Q: How does a small protein grip a helix whose exposed hydrophobic side chains lie among arginines, burying the greasy surface while accommodating the charges? That is the problem at this site on a bacterial DUF5675 domain-containing protein.

The target is: MHLLLTRRWFTLNSTIGDLTLDGQWLCFILEDVVRPSEAPKVYGATAIPYGCYEIALTHSPRFGRILPLLVGVPGFEGVRIHPGNTARDTEGCLLPGHSRTLDAVGQSRLAFASLFARLESAKLRAEKLTIEIVKG

The starting minibinder is: MTREELFERADEGADEFFDLFIKRPGVAEFGRRLVELFERIERGEEGAFEEFFRLLERLREEAAREAAQ

Modelled complex:
């Protein structure tokens, strides 16, 4: 299962993109601000680098539950997909939603549950889980 | 109930749904049917919300039985 995150809406406060699977739109993803690769990381407000990452479904001690984890993200630890409305409280995490407004996503809990069901289904079929992040 | 109210109630229930669902290992058949149910919800299909709420209630009942044992 290879997810494609296409970053499309860039503001001073956040980044929102389209998450697709084989050309099928799944949800929006809200992230922190995208910065030039040579720029320093800003405290809890920097989106992760473009690239392709493996996803592991692992227990999060911080959240007390199984969450998707992006593995081996350069300069970041604990980058997960989880419910949330704005990027202010995360360091590079990916926040799914079914609707978007300026610097926010809506229905994040439902979008997350839907995305997780797809990831779990693919894992049960012994498929590798990957996400590729590109600029739209 | 309006379509917007159905989406809001499903979103509110989804966090509990996720917590209850993750505790049920080995539900491969559930995985495919669940993906299809979410696709129908996302299209706004009238019956899909009712199916989701019934599934959530079933998960609640199963969790309650396990806790009583």

A: The binder lays two helices against the site, offering nonpolar side chains to target L110, F116 and A117, and acidic ones to target R65, R109 and R118. Every structure and binding outcome here is computed, not measured. Each variant is compared with the parent, the best design so far. Substitutions are always in the binder, and their contact partners are in the target.

Q: What does D11E/I22F/V35R do?

A: D11 hydrogen-bonds to the target backbone from S108 to L110 and forms a salt bridge with R109. I22 touches target I66 and F116, and V35 touches A117 and R118. The variant is predicted to bind much more weakly. E11 still bonds to that backbone but loses the salt bridge, F22 keeps the same partners, and R35 sits close to target R118. Lost attraction and added repulsion may both contribute.

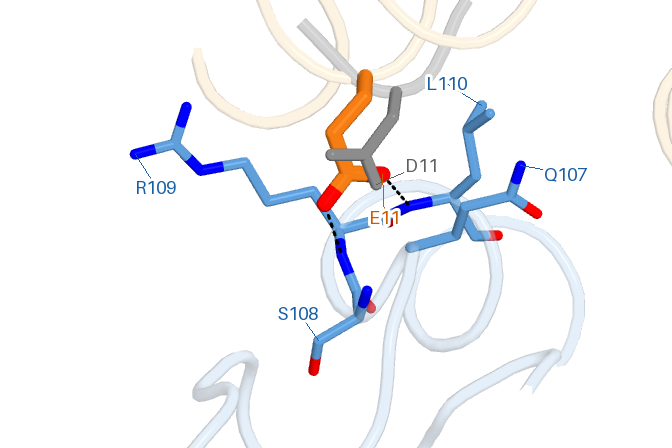
D11E beside target Q107 to L110, with the old side chain gray, the new one orange and target residues blue. Each close-up shows one of several predicted models, with close polar atoms joined by dashes; some don't hold up in repeat predictions, and the text doesn't count them.

Q: And A14M/F21W?

A: A14 rests against target R109 and L110, while F21 has no lasting contact. Predicted binding is far weaker, with no reliable placement of the binder. Methionine may overfill the alanine's space, though the tryptophan could also be responsible.

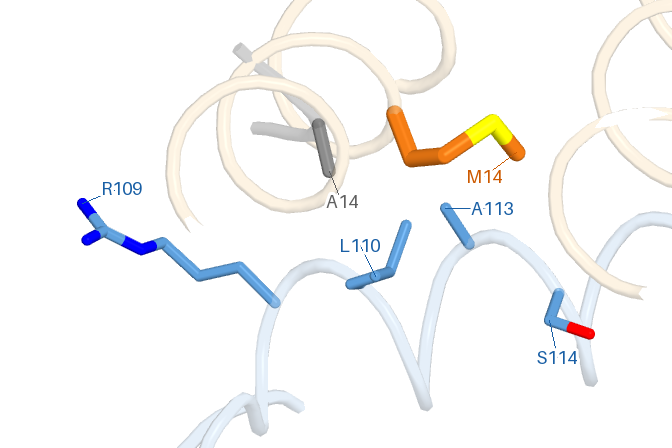
A14M overlaid on the parent's pose, near target R109, L110, A113 and S114.

Q: What about F18Y/E29A?

A: F18 lies against target R65, F112 and F116, and E29 is off the interface. This variant is predicted to bind more tightly and becomes the parent. Y18 keeps the ring's contacts and adds a hydrogen bond to the backbone of target I66. That bond is the likelier cause, since A29 also stays clear of the target.

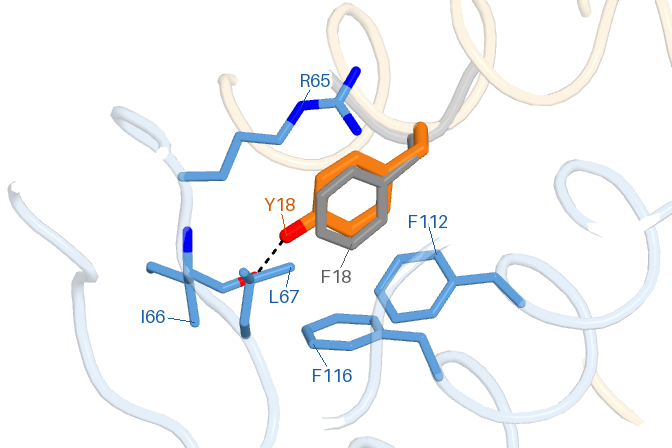
F18Y among target R65, I66, F112 and F116.

Q: How does F30Q/F38Y/E42P fare?

A: F30 has no steady partner, F38 covers target L110, A113, S114 and A117, and E42 touches H98 and hydrogen-bonds to S114. Predicted binding is much weaker, and the pose is uncertain. Proline lacks the amide hydrogen that a helix uses, so it may distort the binder's second helix, but its effect is not isolated.

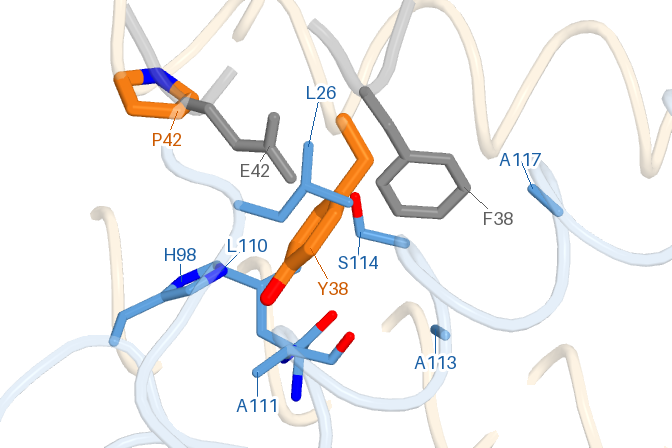
F38Y and E42P overlaid on the parent's pose, near target H98, L110 and S114.

Q: What happens with F7Y/F30V/R32S?

A: F7 contacts target Q107 and L110, F30 has no regular contact, and R32 only grazes S121. Predicted binding is about the same, so the parent stays. Y7 keeps target L110 but loses Q107, while V30 and S32 remain peripheral, which may explain the tolerance.

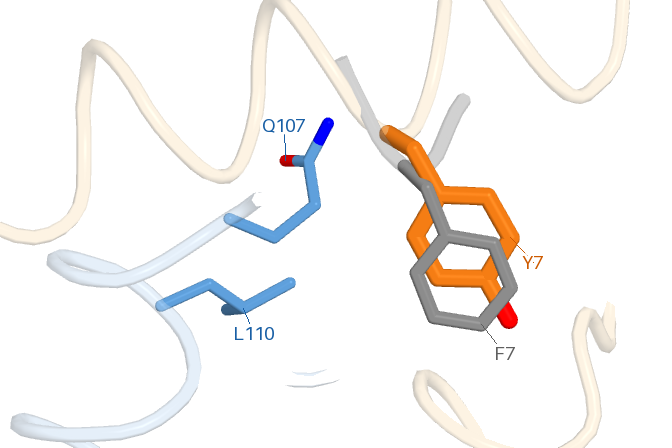
F7Y beside target Q107 and L110.

Q: And A10L/E12S/D15V?

A: A10 sits against target L110, E12 brushes R109, and D15 touches R109 and pairs with the charge of R65. The variant is predicted to bind far more weakly, and no dependable pose emerges. Crowding by leucine and removal of the salt bridge are both plausible causes.

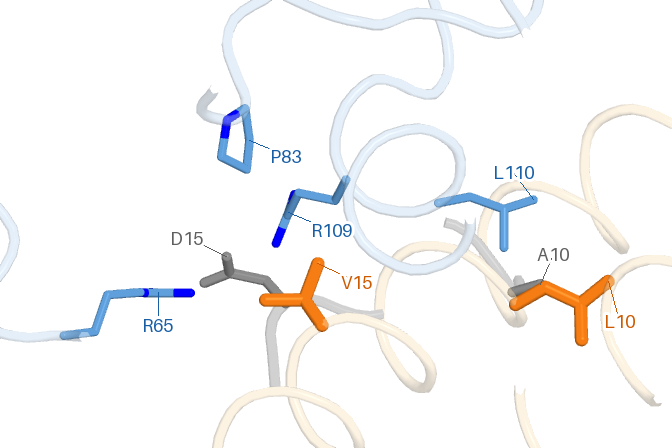
D15V and A10L with target R65, P83, R109 and L110.

Q: What does Y18T/V35D do?

A: Y18 meets target R65, F112 and F116 and bonds to the I66 backbone, while V35 covers A117 and R118. Predicted binding is much weaker, with the new contacts unresolved. Threonine probably reaches less of the aromatic patch, and aspartate may be costly to bury against target A117, even with an arginine nearby.

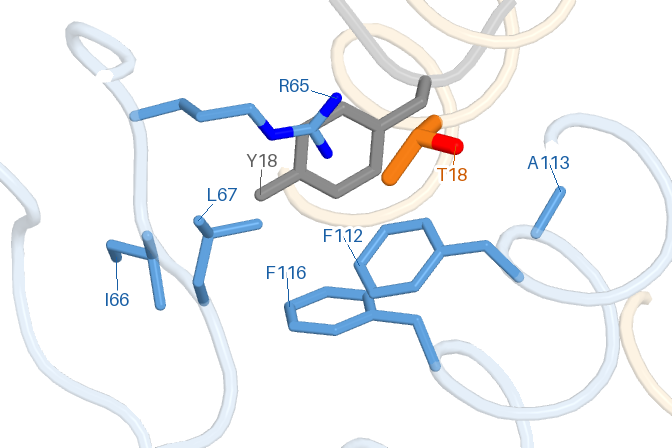
Y18T near target R65, I66, F112 and F116.

Q: How about V35I/I41K?

A: V35 lies on target A117 and R118, and I41 on L110. Much weaker binding is predicted, without a trustworthy pose. Placing lysine's charge beside a leucine seems the harsher change, although isoleucine's extra bulk could matter too.

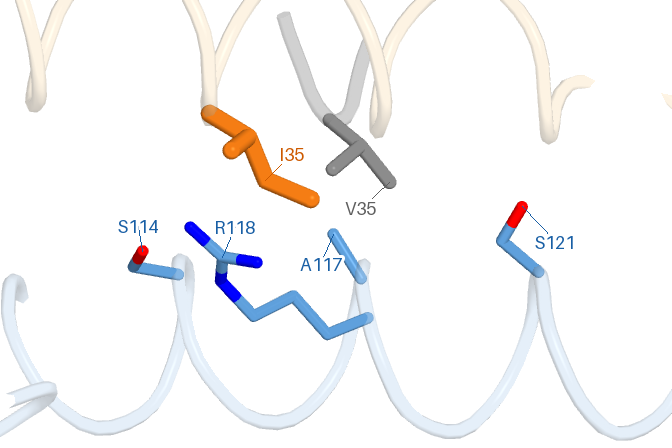
V35I near target S114, A117, R118 and S121.

Q: And Y18I/F30Y?

A: Y18 has its contacts with target R65, F112 and F116 and its bond to I66, whereas F30 has no stable partner. Predicted binding is essentially unchanged, and the parent is kept. I18 settles on target A113 and F116, Y30 stays uninvolved, and binder D19 loses its salt bridge to R65. A different hydrophobic shape can apparently serve at position 18.

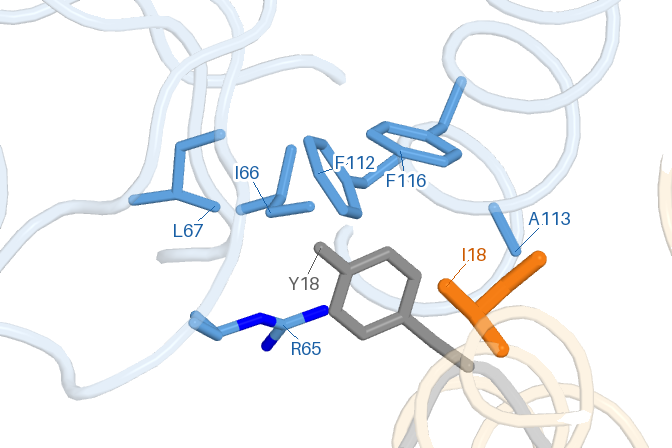
Y18I among target R65, I66, F112, A113 and F116.

Q: What comes of D11G/I22V/E39R?

A: D11 engages the target backbone and R109, I22 touches I66 and F116, and E39 forms a salt bridge with R118. The variant is predicted to bind much more weakly and cannot be placed with confidence. Removing acids that face arginines is a likely reason, and glycine may also loosen the helix.

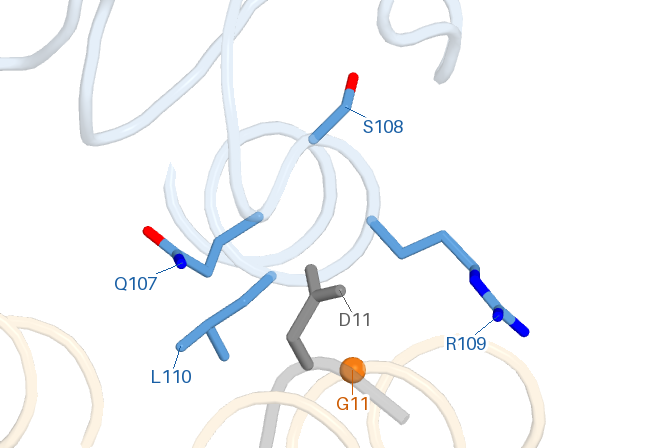
D11G beside target Q107, S108, R109 and L110.

Q: What about F7I/Y18N/D19E?

A: F7 touches target Q107 and L110, Y18 lies on the F112 and F116 patch, and D19 pairs with R65. Predicted binding is far weaker, leaving the pose in doubt. Glutamate preserves the charge, so suspicion falls more on the lost rings, especially with polar asparagine facing hydrophobic surface.

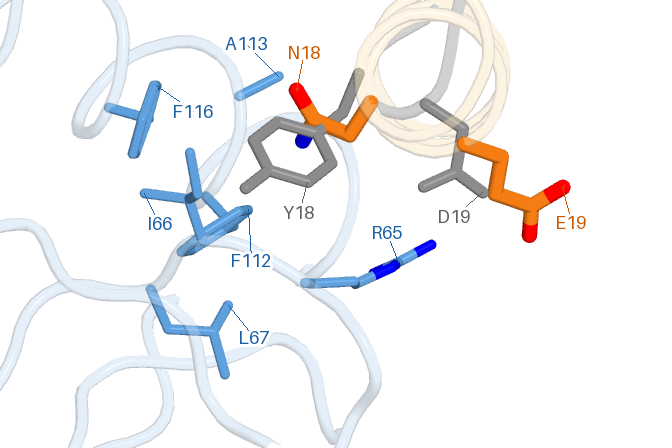
Y18N and D19E overlaid on the parent's pose, near target R65, I66, F112 and F116.

Q: And D11I/I41M?

A: D11 bonds to the backbone of target R109 and L110 and to the R109 side chain, while I41 leans on L110. The prediction is much weaker binding, with no settled pose. Aspartate suits the exposed backbone amides at the start of a target helix. Isoleucine cannot accept their hydrogen bonds, which may explain the loss, though M41 could contribute.

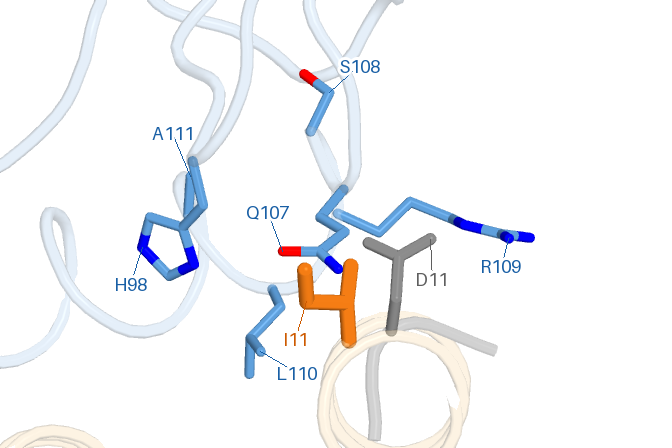
D11I overlaid on the parent's pose, near target H98 and Q107 to A111.

Q: What does P25Y/F30I do?

A: Neither P25 nor F30 holds a steady contact with the target. The variant is predicted to bind much more tightly, and both substitutions carry forward. I30 now packs against target A117, E120 and S121. Binder F7 gains H98, and Y18 gains A113 and A117 while giving up R65 and the I66 bond. Binder D15 also loses its salt bridge. Closer packing along the target helix probably outweighs these losses. Y25 makes no lasting contact, but replacing proline could help by altering the binder's backbone.

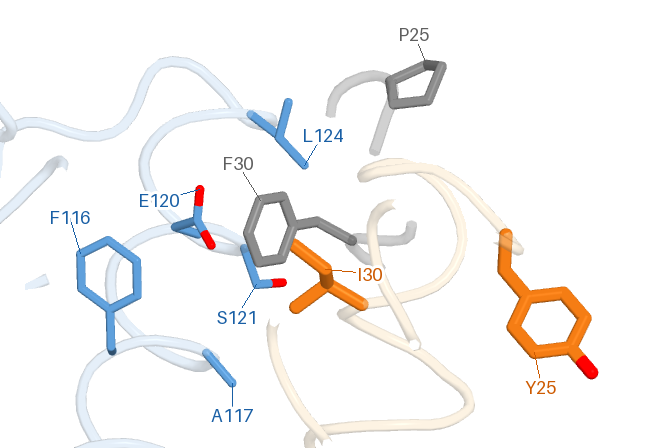
F30I and P25Y with target F116, A117, E120, S121 and L124.

Q: How does F17K/Y18F/I30F fare?

A: F17 is off the interface. Y18 now touches target A113, F116 and A117 and hydrogen-bonds to E120, and I30 meets A117, E120 and S121. Predicted binding is much weaker, and the arrangement is uncertain. Losing the hydroxyl and the isoleucine's fit could each hurt, and K17 might disturb the binder's own packing.

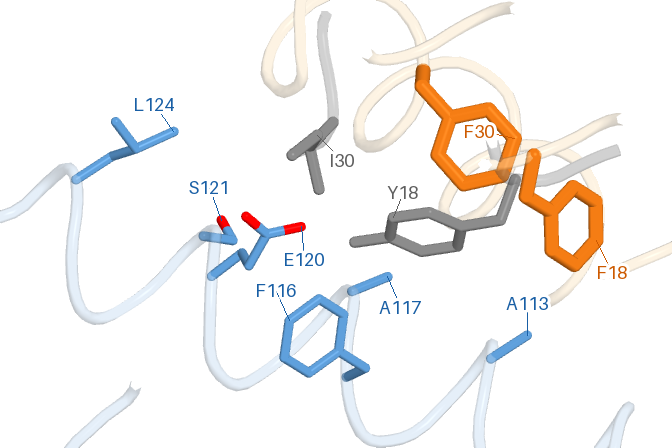
Y18F and I30F overlaid on the parent's pose, near target F116, A117, E120 and S121.

Q: And A10S/F38Y?

A: Both A10 and F38 touch target L110, and F38 also spans A113, S114 and A117. This variant is predicted to bind far more weakly. S10 and Y38 retain those partners, but the binder shifts, separating its F7 from target H98 and its Y18 from A113. The added hydroxyls may be awkward to bury in this largely nonpolar patch.

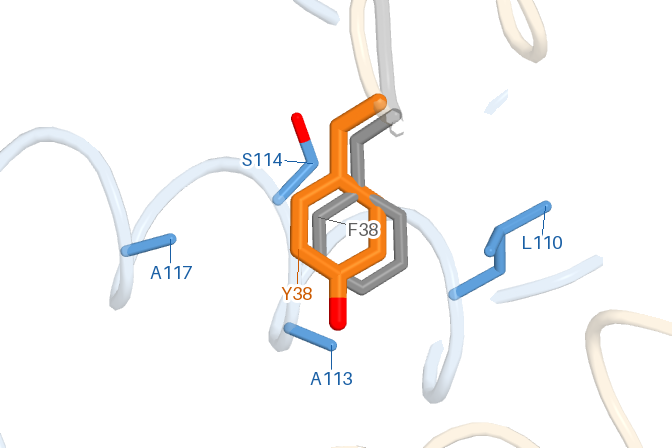
F38Y against target L110, A113, S114 and A117.

Q: What about E8L/D19Y?

A: E8 hydrogen-bonds to target Q107, and D19 has no consistent partner in this parent. Predicted binding hardly changes, and neither substitution is kept. L8 only skims Q107 and Y19 finds no steady contact, suggesting that the hydrogen bond is dispensable.

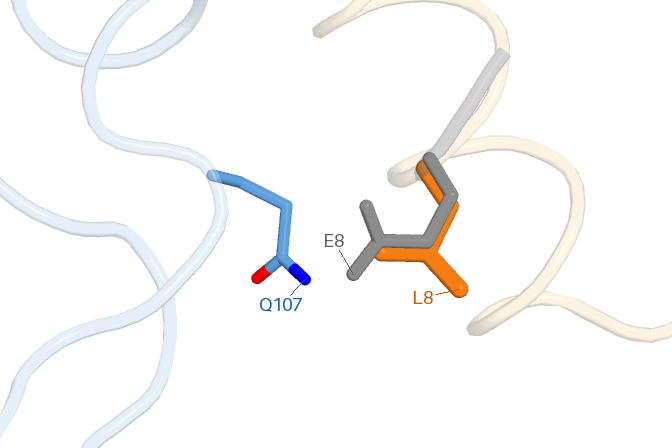
E8L beside target Q107.

Q: What happens with A14S/I30Q?

A: A14 touches target R109 and L110, and I30 covers A117, E120 and S121. Predicted binding is much weaker. S14 keeps its neighbors, but Q30 disengages, and binder F7 loses H98 while V27 picks up E120. Lost packing at position 30 is the most visible explanation, though burying serine may add a cost.

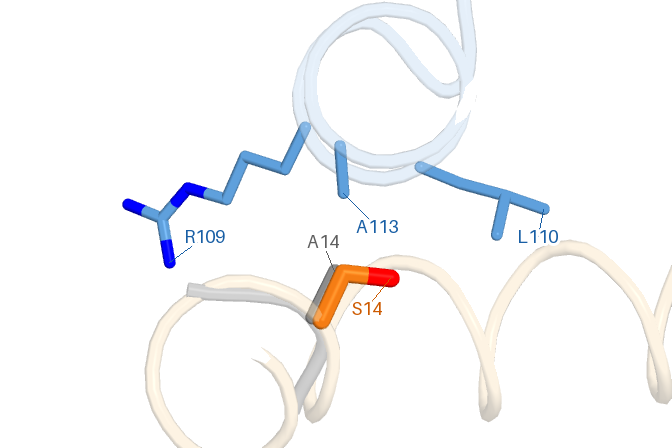
A14S near target R109, L110 and A113.

Q: And D15Y/V27T/E42M?

A: D15 touches target R109, V27 touches L124, and E42 hydrogen-bonds to S114. The variant is predicted to bind more tightly and becomes the parent. Y15 lies against target R65, P83 and F112, and T27 keeps L124. M42 nestles among H98, L110, A111 and S114, with its backbone hydrogen-bonding to H98. Binder D19 regains the R65 salt bridge, while A14 loses R109 and F38 loses A117. Broader packing by Y15 and M42 probably helps, but their shares cannot be separated.

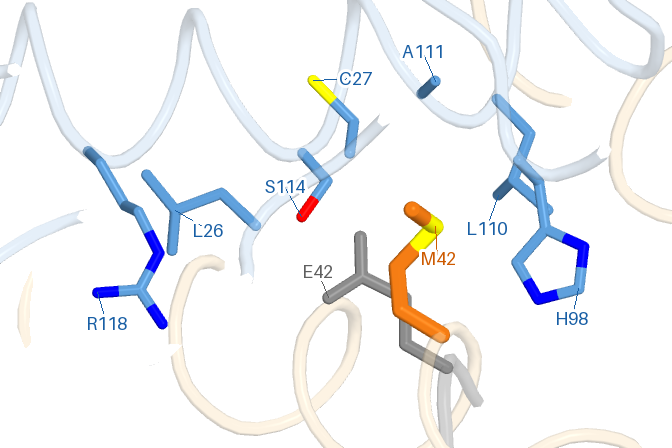
E42M among target L26, C27, H98, L110, A111 and S114.

Q: What does I30H/F38N do?

A: I30 sits on target A117, E120 and S121, and F38 on L110, A113 and S114. Predicted binding is far weaker. H30 holds no steady contact and N38 keeps only S114, although binder A14 recovers R109. These more polar replacements probably leave too much hydrophobic surface uncovered.

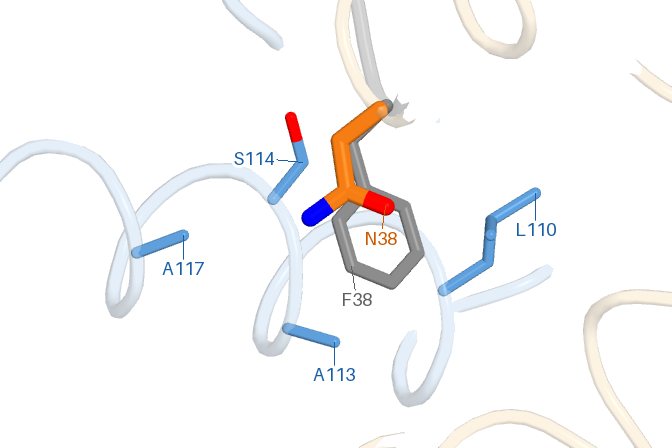
F38N near target L110, A113, S114 and A117.

Q: Which design is best overall?

A: It carries D15Y/F18Y/P25Y/V27T/E29A/F30I/E42M. Its interface is modelled with confidence, and it is predicted to bind much more tightly than the starting design.

Its sequence is: MTREELFERADEGAYEFYDLFIKRYGTAAIGRRLVELFERIMRGEEGAFEEFFRLLERLREEAAREAAQ

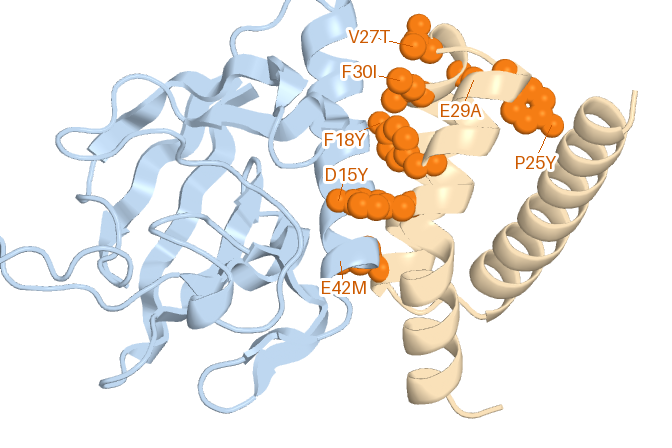
The final complex, with the target pale blue, the binder pale orange and side chains that differ from the start as orange spheres.

Q: What does this target want from a binder?

A: The predictions favor hydrophobic coverage of the target helix, bordered by acids. Binder F7, A10, F38, I41 and M42 surround target L110, while Y18, I30, L34 and V35 gather around A117. Position 18 suits a sizeable side chain with hydrophobic surface, position 30 suits isoleucine, and tyrosine at 15 extends the packing toward target P83 and F112. Binder D11 satisfies both the backbone at the start of the target helix and R109, while D19 and E39 pair with target R65 and R118.

Because the substitutions come in groups, the cautions are inferences. The predictions favor keeping binder positions 10 and 14 as alanine, 11 as aspartate and 38 as phenylalanine. They disfavor small polar residues at 18, glutamine or histidine at 30, lysine at 41, proline at 42, and positive charges facing target R118.